# Side-chain changes in an antibody Fv against a NifU C-terminal domain

The target was the NIF system FeS cluster assembly NifU C-terminal domain-containing protein from Candidatus Babeliales, possibly represented here by a single domain.

Target sequence: MGLVDNNQLLVQVRQELEQMQPYVQSHGGEIELVCVKDYNVVIRLKGACDTCPLSFYTVTFGLEQRLQKTINPAIRIIVED

Starting Fv: VH: QVQLQESGPGLVKPSETLSVTCTVSGGSISSRDYFWGWIRQPPGKGLEWIGSILAGIKPKYNPSLKSRVTISVDTSKNQFSLKLSSVTAADTAVYYCARDGVYDIEDGIPILIPAFSHWGQGTLVTVSS VL: DIQMTQSPSTLSASVGDSVTITCRASQSISNNLAWYQQKPGKAPKLLIYKASTLHSGVPSRFSGSGSGTEFTLTISSLQPDDFATYYCQQYYGWPLTFGQGTKLEIK

A model of the two together, with the target as the first chain:
């Protein structure tokens, strides 16, 4: 495996997050992208995404699956406070 | 067919650390398809959620226990573990591990419901002075 | 914490009866409620989630209803296998919490 191009990966991840934000915001939540490092996508969950178990489970599971399918199967979501 | 099995010492002295390990078979913790949870039940009483973990993500803990509880994953053994420090007689309970999550679809969107779909058989841990 | 209060605490019924168990939440939880069955010496078994959706393999004589603060589990045409303790669980807020249980006993 070659080294990860964090800048290229960051652009791709940001684009996918932008497509998800309307759905997330309609449920009272927000996803903040903190950084991308070595296929680890670090995010913060705000509003209902943090305070509601259903939203927390759905976003952490659903976002990771989407990024793995559309960008790279090595992607892992890391949730930061 | 996912199966879960709890293991650990059945007797713990007060002020010590309770430790239980859950071994998962027929499923993968490292795939991150489900959360994995710990629930306890004092004899003759109801159920109390302790915490849940997704491999690589900081666990969610019951605030009533969070200062004393650690949940961790060992993906190489396909196991997740519970440690509860500074135990008292009030911590005597059957400890269950469970797969935490049910897939469903809402308005065309996949969702993961925080419900415990599969459970281990439970292991009684007694805190005795 | 969201408190889940079940009623009755104990219910006696005969094979063939229909029974209803109630679960009340201390605040609105929308439909974010699950039901479990537990037999003595065994782990709980998931019956229903989303208040009314049957989990895979659960007999259709089990049904759930409700939204907001009041929820019911109905078991029609009781079978011998249905005598157990039943728990509701909310997943609207942290921590996840269970009701105190309803024991369904044979009359």
């Amino acid at each position: 495996m070659g080294l990860v191009d964090n800048n290229q990966l960051l652009v791709q991840v940001r684009q996918e997050l932008e497509q998800m934000q309307p759905y997330v915001q309609s449920h009272g939540g927000e996803i903040e992208l903190v950084c991308v490092k070595d296929y680890n996508v670090v995010i913060r969950l705000k509003g209902a995404c943090d305070t509601c178990p259903l939203s927390f489970y759905t976003v952490t599971f659903g976002l990771e699956q989407r990024l793995q399918k559309t960008i790279n199967p090595a992607i892992r979501i890391i949730v930061e406070d | 067919q996912v199966q879960l099995q709890e293991s650990g010492p059945g007797l713990v002295k007060p002020s010590e650390t309770l430790s239980v390990t859950c071994t998962v078979s027929g499923g993968s913790i490292s795939s991150r398809d489900y959360f994995w949870g710990w629930i306890r039940q004092p004899p003759g009483k109801g159920l109390e959620w302790i915490g849940s973990i997704l491999a690589g993500i900081k666990p969610k803990y019951n605030p009533s226990l969070k200062s004393r509880v650690t949940i961790s994953v060992d993906t190489s053994k396909n196991q997740f573990s519970l440690k509860l420090s500074s135990v008292t007689a009030a911590d005597t309970a059957v400890y269950y591990c469970a797969r935490d999550g049910v897939y469903d679809i809402e308005d065309g969107i996949p969702i993961l419901i925080p419900a415990f779909s599969h459970w281990g058989q439970g292991t009684l841990v007694t805190v005795s002075s | 914490d969201i408190q889940m209060t079940q009623s009755p605490s104990t219910l006696s019924a005969s094979v063939g009866d229909s029974v209803t168990i109630t679960c009340r939440a201390s605040q609105s939880i929308s439909n974010n409620l699950a039901w479990y069955q537990q037999k003595p010496g065994k782990a709980p078994k998931l019956l229903i989630y989303k208040a009314s959706t049957l989990h895979s393999g659960v007999p259709s004589r089990f049904s759930g209803s409700g939204s907001g603060t009041e929820f019911t589990l109905t078991i029609s045409s009781l079978q011998p296998d249905d005598f157990a303790t039943y728990y509701c669980q909310q997943y609207y807020g942290w921590p996840l919490t269970f009701g105190q249980g309803t024991k369904l006993e044979i009359k």

All structures and shifts in binding were predicted by computation, and none was checked by measurement. Numbering is sequential along each chain. Binder residues are labelled heavy or light, and all others belong to the target.

In the starting design, heavy CDR3 lay across a helical surface bearing Leu54, Tyr57, Thr58 and Phe61, while light CDR3 covered Pro53 and its neighbors. Heavy CDR2 reached the strand at Ile78 and Val79, and salt bridges engaged Asp50, Glu64 and Asp81. Each new design was built from, and compared with, the best so far, called the reference.

## Heavy I57L

Heavy Ile57, in CDR2, rested against Ile78 and Val79. In the I57L variant, the predicted hold on the target was stronger, and this design became the reference. Leucine kept both partners, so the contacts alone did not explain the gain. Its different branching may have fitted the hydrophobic strand better.

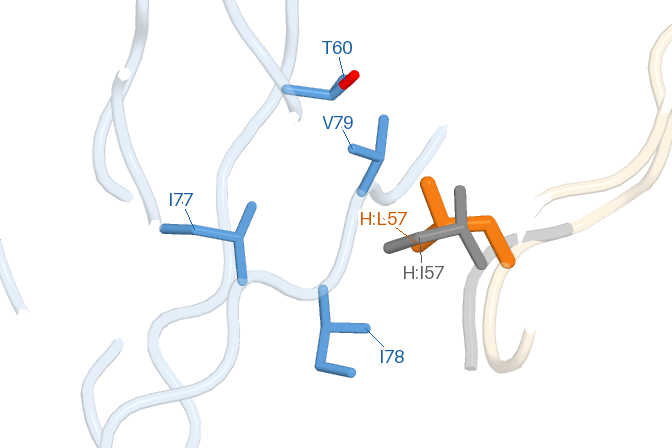
Heavy I57L beside Thr60, Ile77, Ile78 and Val79, with the old side chain gray, the new one orange and target residues blue. Dashes in these pictures mark polar contacts in a single prediction; the description keeps to bonds found in a majority of the models.

## Heavy L57Y + Y103R

Heavy Leu57 touched Ile78 and Val79, and heavy Tyr103, in CDR3, touched Phe61. The double variant's predicted affinity sank below the reference. Heavy Tyr57 traded Ile78 for Thr60, while heavy Arg103 stayed on Phe61. The ring may have suited the strand poorly, though neither change was tested alone.

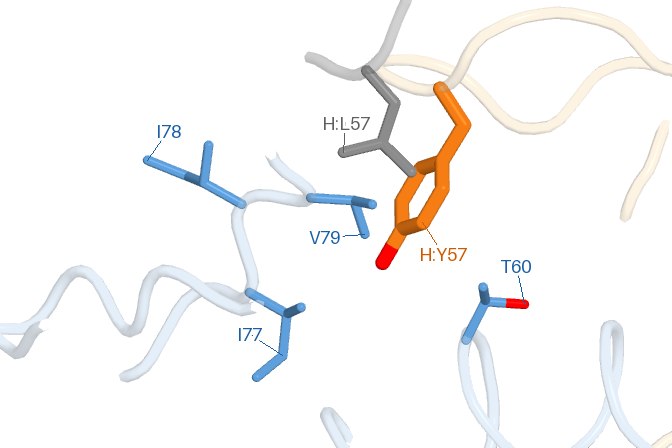
Heavy L57Y beside Thr60, Ile77, Ile78 and Val79.

## Heavy R32V + K60W

Heavy Arg32, in CDR1, formed a salt bridge with Glu64, lay against the like-charged Arg76 and hydrogen-bonded to the Ile77 backbone. Heavy Lys60 paired with Asp50 and touched Phe56. With R32V + K60W, the binder likely ranked far below the reference. Valine merely leaned on Glu64, and tryptophan only grazed Asp50. Losing both salt bridges probably contributed.

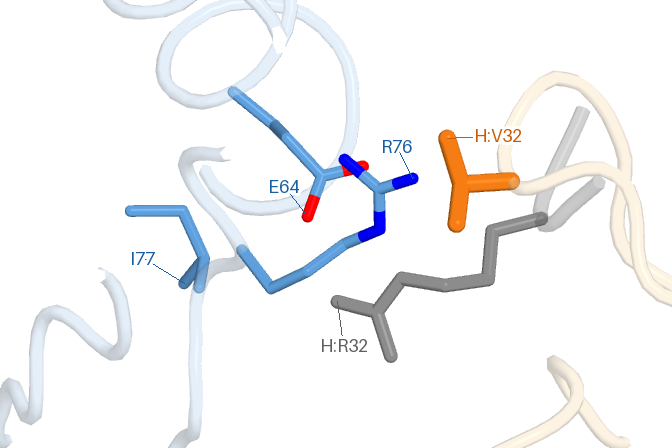
Heavy R32V beside Glu64, Arg76 and Ile77.

## Heavy F35K + S52G

Heavy Phe35, in CDR1, lay against Phe56 and Tyr57, and heavy Ser52 brushed Tyr57. In this variant, the modelled hold was far weaker. Lysine retained only Tyr57, glycine made no lasting contact, and heavy Leu57 lost Ile78. A charge was plausibly a poor substitute within an aromatic cluster, although the glycine may also have mattered.

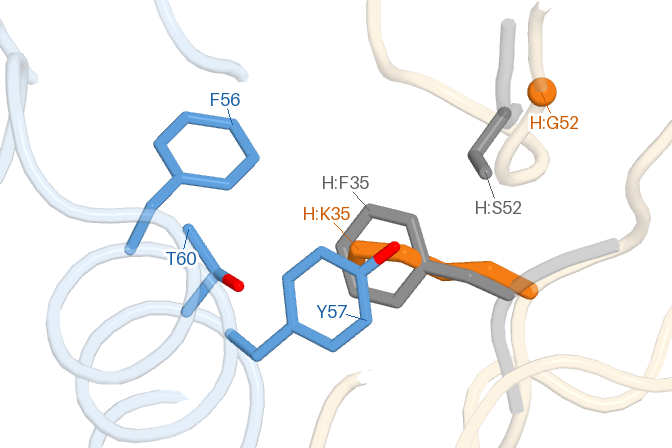
Heavy F35K + S52G near Phe56, Tyr57 and Thr60.

## Heavy P110N + light W94V

Heavy Pro110 skimmed Thr58. Light Trp94 covered Thr51, Pro53, Phe56 and Tyr57 and hydrogen-bonded to the Asp50 backbone. The variant's affinity was predicted to fall below the reference. Asparagine just reached Thr58 and Gly62, valine kept only Pro53, and heavy Leu57 lost Ile78. The likeliest cause was that valine could replace neither the indole's broad face nor its hydrogen-bond donor.

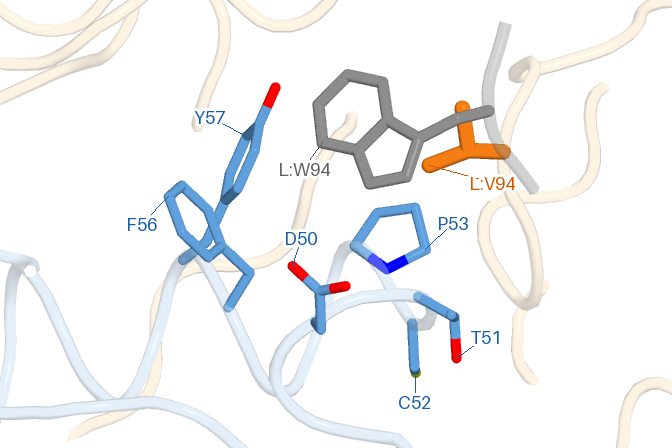
Light W94V beside Asp50, Thr51, Pro53, Phe56 and Tyr57.

## Heavy Y103K

Heavy Tyr103 rested on Phe61. With Y103K, the binder likely ranked alongside the reference, which was retained. Lysine also lay on Phe61, suggesting that its methylene chain could stand in for a ring there.

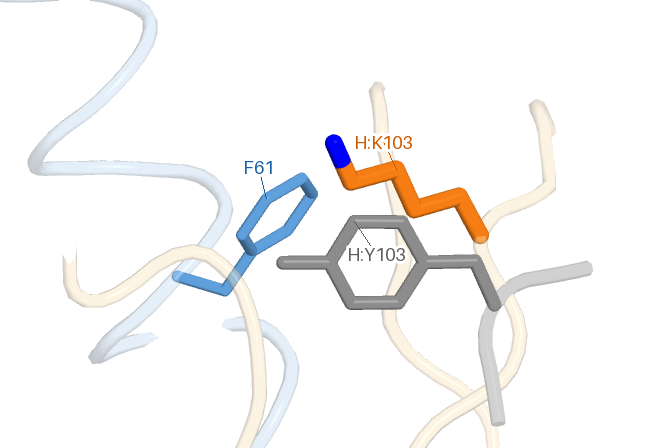
Heavy Y103K beside Phe61.

## Heavy G56R + I111M + L112I

Heavy Gly56 grazed Ile78, and heavy Ile111 touched Thr58. Heavy Leu112 contacted Tyr57 and Phe61, with its backbone hydrogen-bonded to Thr58. In the triple variant, the computed hold was much weaker.

Heavy Ile112 preserved those contacts, methionine shifted to Leu54, and light Tyr91 lost Leu54. Heavy Arg56 bridged to Glu64 but pressed against Arg76, while heavy Arg32 lost its bond to Ile77. Crowded positive charges may have outweighed the new salt bridge.

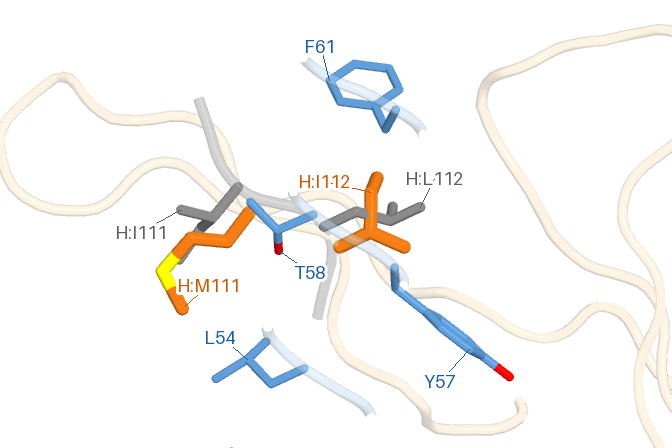
Heavy L112I + I111M near Leu54, Tyr57, Thr58 and Phe61.

## Heavy D100M + Y103K + S117D

In CDR3, heavy Asp100 lay against Tyr57 and hydrogen-bonded to it, heavy Tyr103 touched Phe61, and heavy Ser117 had no regular partner. The variant's predicted affinity dropped below the reference. Methionine touched Tyr57 without the bond, lysine kept Phe61, heavy Asp117 found no partner, and heavy Phe35 lost Phe56. Since Y103K alone had been neutral, the missing hydrogen bond was a reasonable suspect.

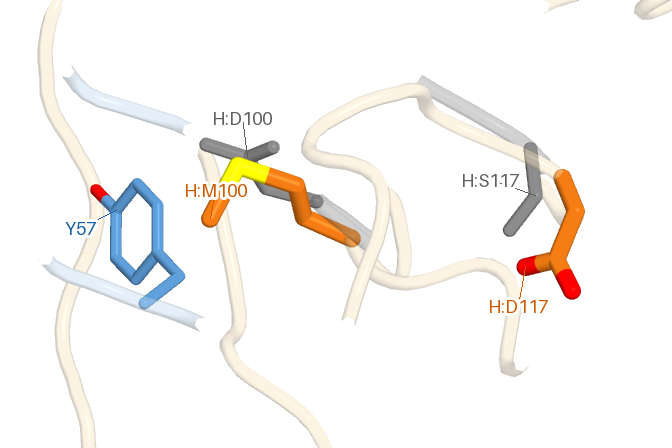
Heavy D100M + S117D, shown with Tyr57.

## Heavy P114K

Heavy Pro114, in CDR3, nestled among Pro53, Leu54 and Tyr57. With P114K, the binder was predicted to rank far below the reference. The variant could not be placed reliably on the target, so its contacts were unknown. A long, charged side chain probably could not replace a compact ring on this nonpolar patch.

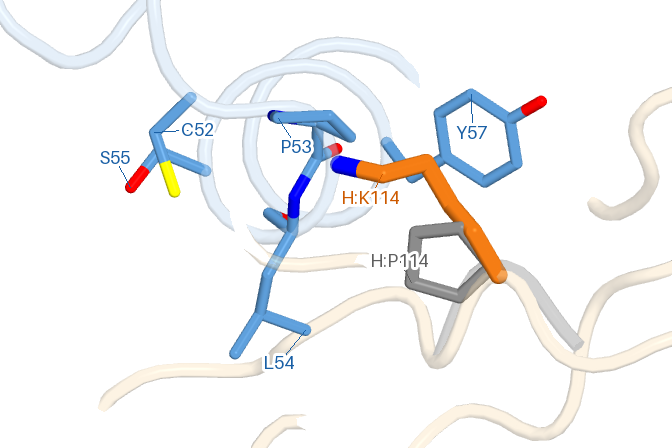
Heavy P114K laid onto the earlier design's pose, near Pro53, Leu54 and Tyr57.

## Heavy F35Y + E106D

Heavy Phe35 touched Phe56 and Tyr57, whereas heavy Glu106, in CDR3, had no persistent contact. In this variant, the predicted hold was stronger, and both changes entered the reference. Tyrosine kept the aromatic packing and added a hydrogen bond to Thr60. The shorter aspartate settled against Tyr23 and hydrogen-bonded to it. Either new bond, or both, could have supplied the gain.

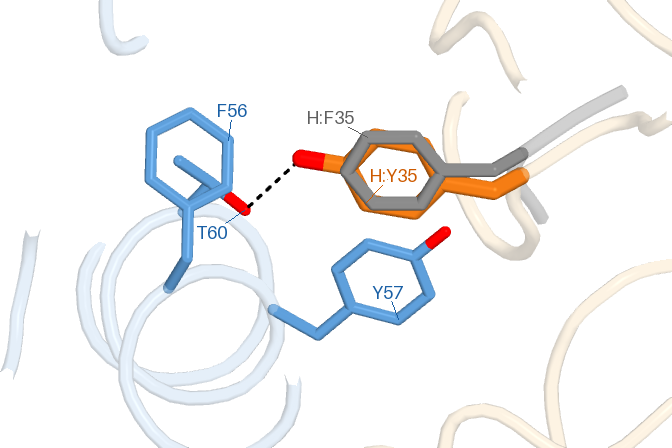
Heavy F35Y beside Phe56, Tyr57 and Thr60.

## Heavy Y103K + I111R + light Y92N

Heavy Tyr103 touched Phe61, heavy Ile111 touched Thr58, and light Tyr92 skimmed Thr51, Cys52 and Pro53. The variant's computed affinity rose above the reference, and all three changes were carried forward. Each new residue kept its predecessor's partners, while heavy Asp107 gained Tyr23 and heavy Pro110 gained Phe61. Heavy CDR3 may have settled more closely, but no single change could be credited.

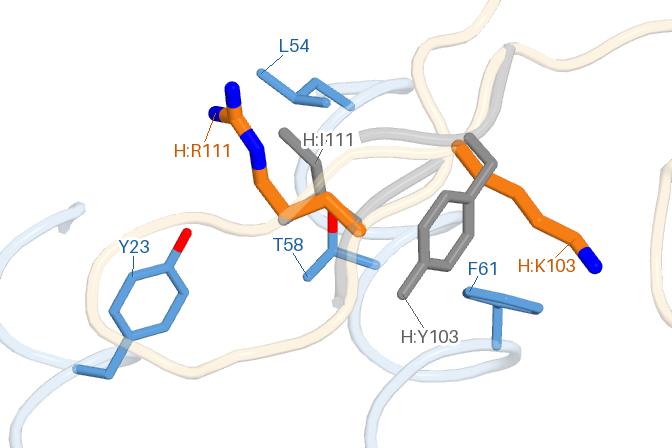
Heavy I111R + Y103K near Tyr23, Leu54, Thr58 and Phe61.

## Light N92D

Light Asn92, in CDR3, only brushed Thr51, Cys52 and Pro53. With N92D, the binder likely ranked level with the reference, so asparagine stayed. Aspartate made the same glancing contacts, presumably too loose for its charge to matter.

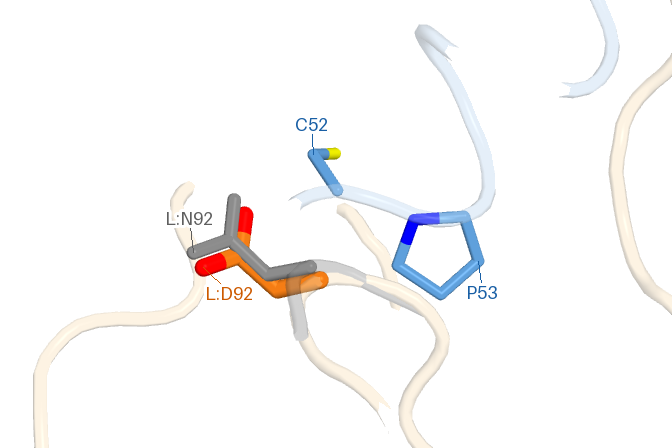
Light N92D beside Cys52 and Pro53.

## Heavy L57T + P114A + light G93L

Heavy Leu57 now contacted Thr60, Ile78 and Val79. Heavy Pro114 touched Pro53, Leu54 and Tyr57, and light Gly93 grazed Thr51 and Pro53. In this variant, the modelled hold was far weaker.

Threonine only brushed Ile77, alanine lost Leu54, and heavy Asp106 and heavy Asp107 left Tyr23. Light Leu93 and the light Trp94 backbone engaged Thr51, and heavy Lys60 regained a salt bridge to Asp50. These gains apparently could not offset thinner packing elsewhere.

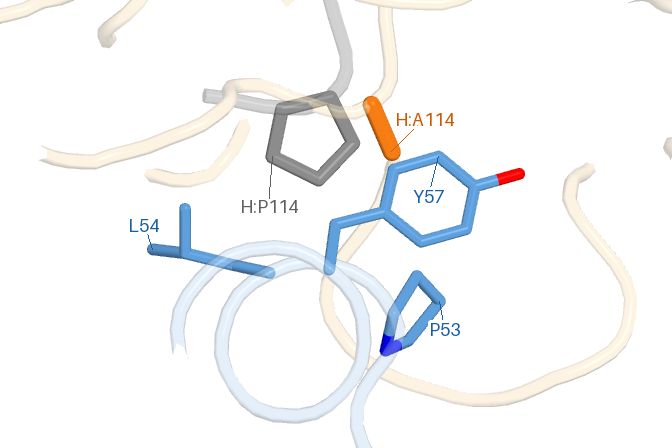
Heavy P114A beside Pro53, Leu54 and Tyr57.

## Heavy S52G + L57F + I113L

Heavy Ser52 grazed Tyr57, heavy Leu57 touched Thr60, Ile78 and Val79, and heavy Ile113 skimmed Leu54. The variant's predicted affinity sank far below the reference. Glycine lost its contact, phenylalanine exchanged Ile78 for Ile77, and heavy Leu113 rested on Leu54. The contacts offered no clear explanation for so large a drop. Both S52G and a ring at heavy position 57 had appeared in earlier setbacks, but never alone.

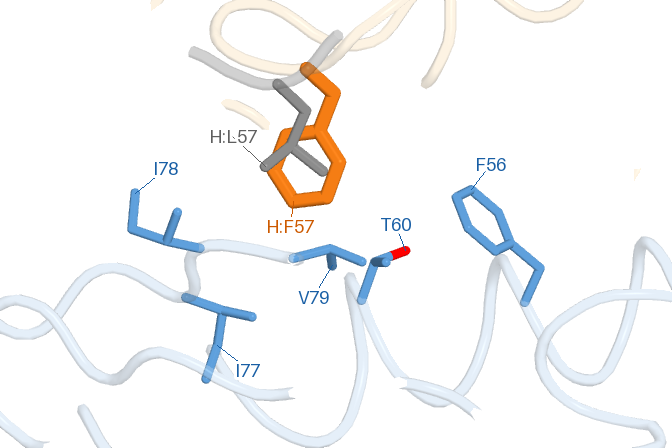
Heavy L57F near Phe56, Thr60, Ile77, Ile78 and Val79.

## Heavy R32G + D33G + P110L

Heavy Arg32 engaged Glu64, Arg76 and the Ile77 backbone, heavy Asp33 brushed Phe61 and Gln65, and heavy Pro110 touched Phe61. With these changes, the binder likely ranked far below the reference.

The glycines made only fleeting contacts around Phe61, and heavy Asp106 and heavy Asp107 left Tyr23. Leucine kept Phe61, and heavy Leu112 regained a backbone bond to Thr58. Losing the arginine's polar bonds probably hurt, and adjacent glycines may also have loosened CDR1.

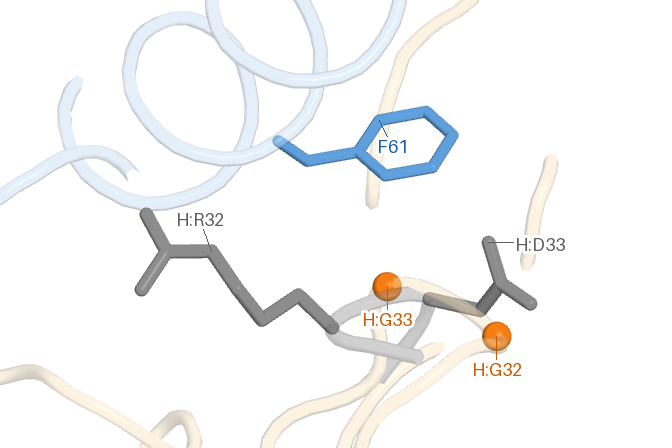
Heavy R32G + D33G near Phe61, with the old binder laid onto the new pose.

## Heavy D100G

Heavy Asp100 touched Tyr57 and hydrogen-bonded to it. In the D100G variant, the predicted hold was weaker. Glycine made no lasting contact, heavy Leu112 lost Tyr57, and heavy Tyr35 lost its bond to Thr60. New packing by heavy Leu54, heavy Pro110 and heavy Arg111 apparently did not compensate. As methionine had hinted, the aspartate's hydrogen bond probably helped organize this region.

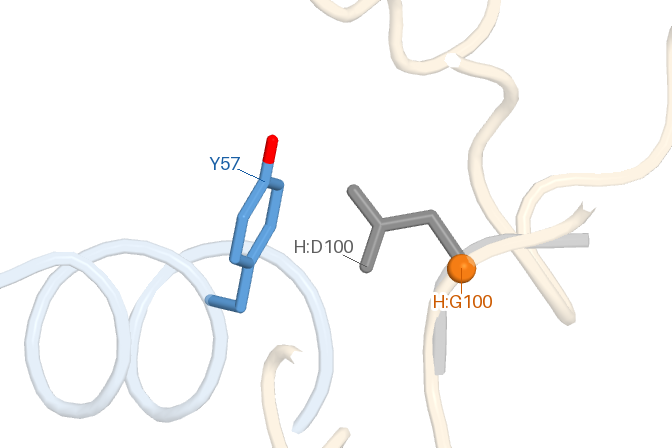
Heavy D100G beside Tyr57.

## The final design

The best design carried heavy F35Y + I57L + Y103K + E106D + I111R + light Y92N. It was predicted to bind far better than the start, with a confidently modelled interface.

Final Fv: VH: QVQLQESGPGLVKPSETLSVTCTVSGGSISSRDYYWGWIRQPPGKGLEWIGSILAGLKPKYNPSLKSRVTISVDTSKNQFSLKLSSVTAADTAVYYCARDGVKDIDDGIPRLIPAFSHWGQGTLVTVSS VL: DIQMTQSPSTLSASVGDSVTITCRASQSISNNLAWYQQKPGKAPKLLIYKASTLHSGVPSRFSGSGSGTEFTLTISSLQPDDFATYYCQQYNGWPLTFGQGTKLEIK

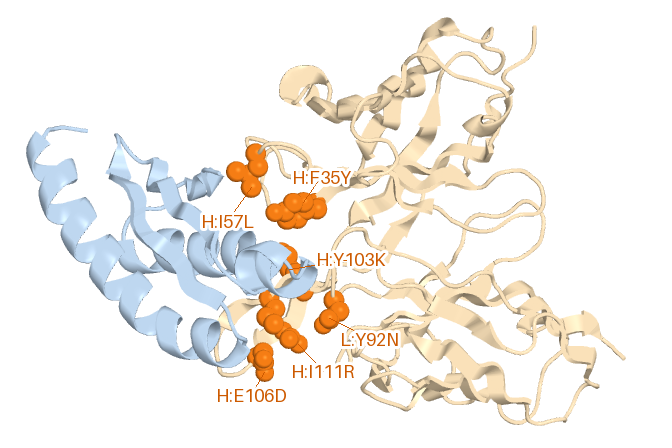
The whole final complex, with the target pale blue, the binder pale orange and side chains that differ from the start as orange spheres.

## What the target wants from a binder

The predictions favored close packing over Pro53, Leu54, Phe56 and Tyr57, supplied by a compact heavy Pro114, a broad light Trp94 and an aromatic ring at heavy position 35. Tyrosine there could also bond to Thr60. The strand at Ile78 and Val79 was best served by leucine at heavy position 57.

Polar partners completed the favored interface: heavy Asp100 for Tyr57, heavy Asp106 for Tyr23, and heavy Arg32 for Glu64 and the Ile77 backbone. Heavy position 103 tolerated tyrosine or lysine against Phe61, and light position 92 tolerated asparagine or aspartate.

The clearest changes to avoid, each modelled alone, were lysine at heavy position 114 and glycine at heavy position 100. Combined changes also argued, less directly, against lysine in the aromatic cluster, rings or threonine at heavy position 57, glycine at heavy position 52, another arginine beside Arg76, and trimming heavy Arg32 or light Trp94.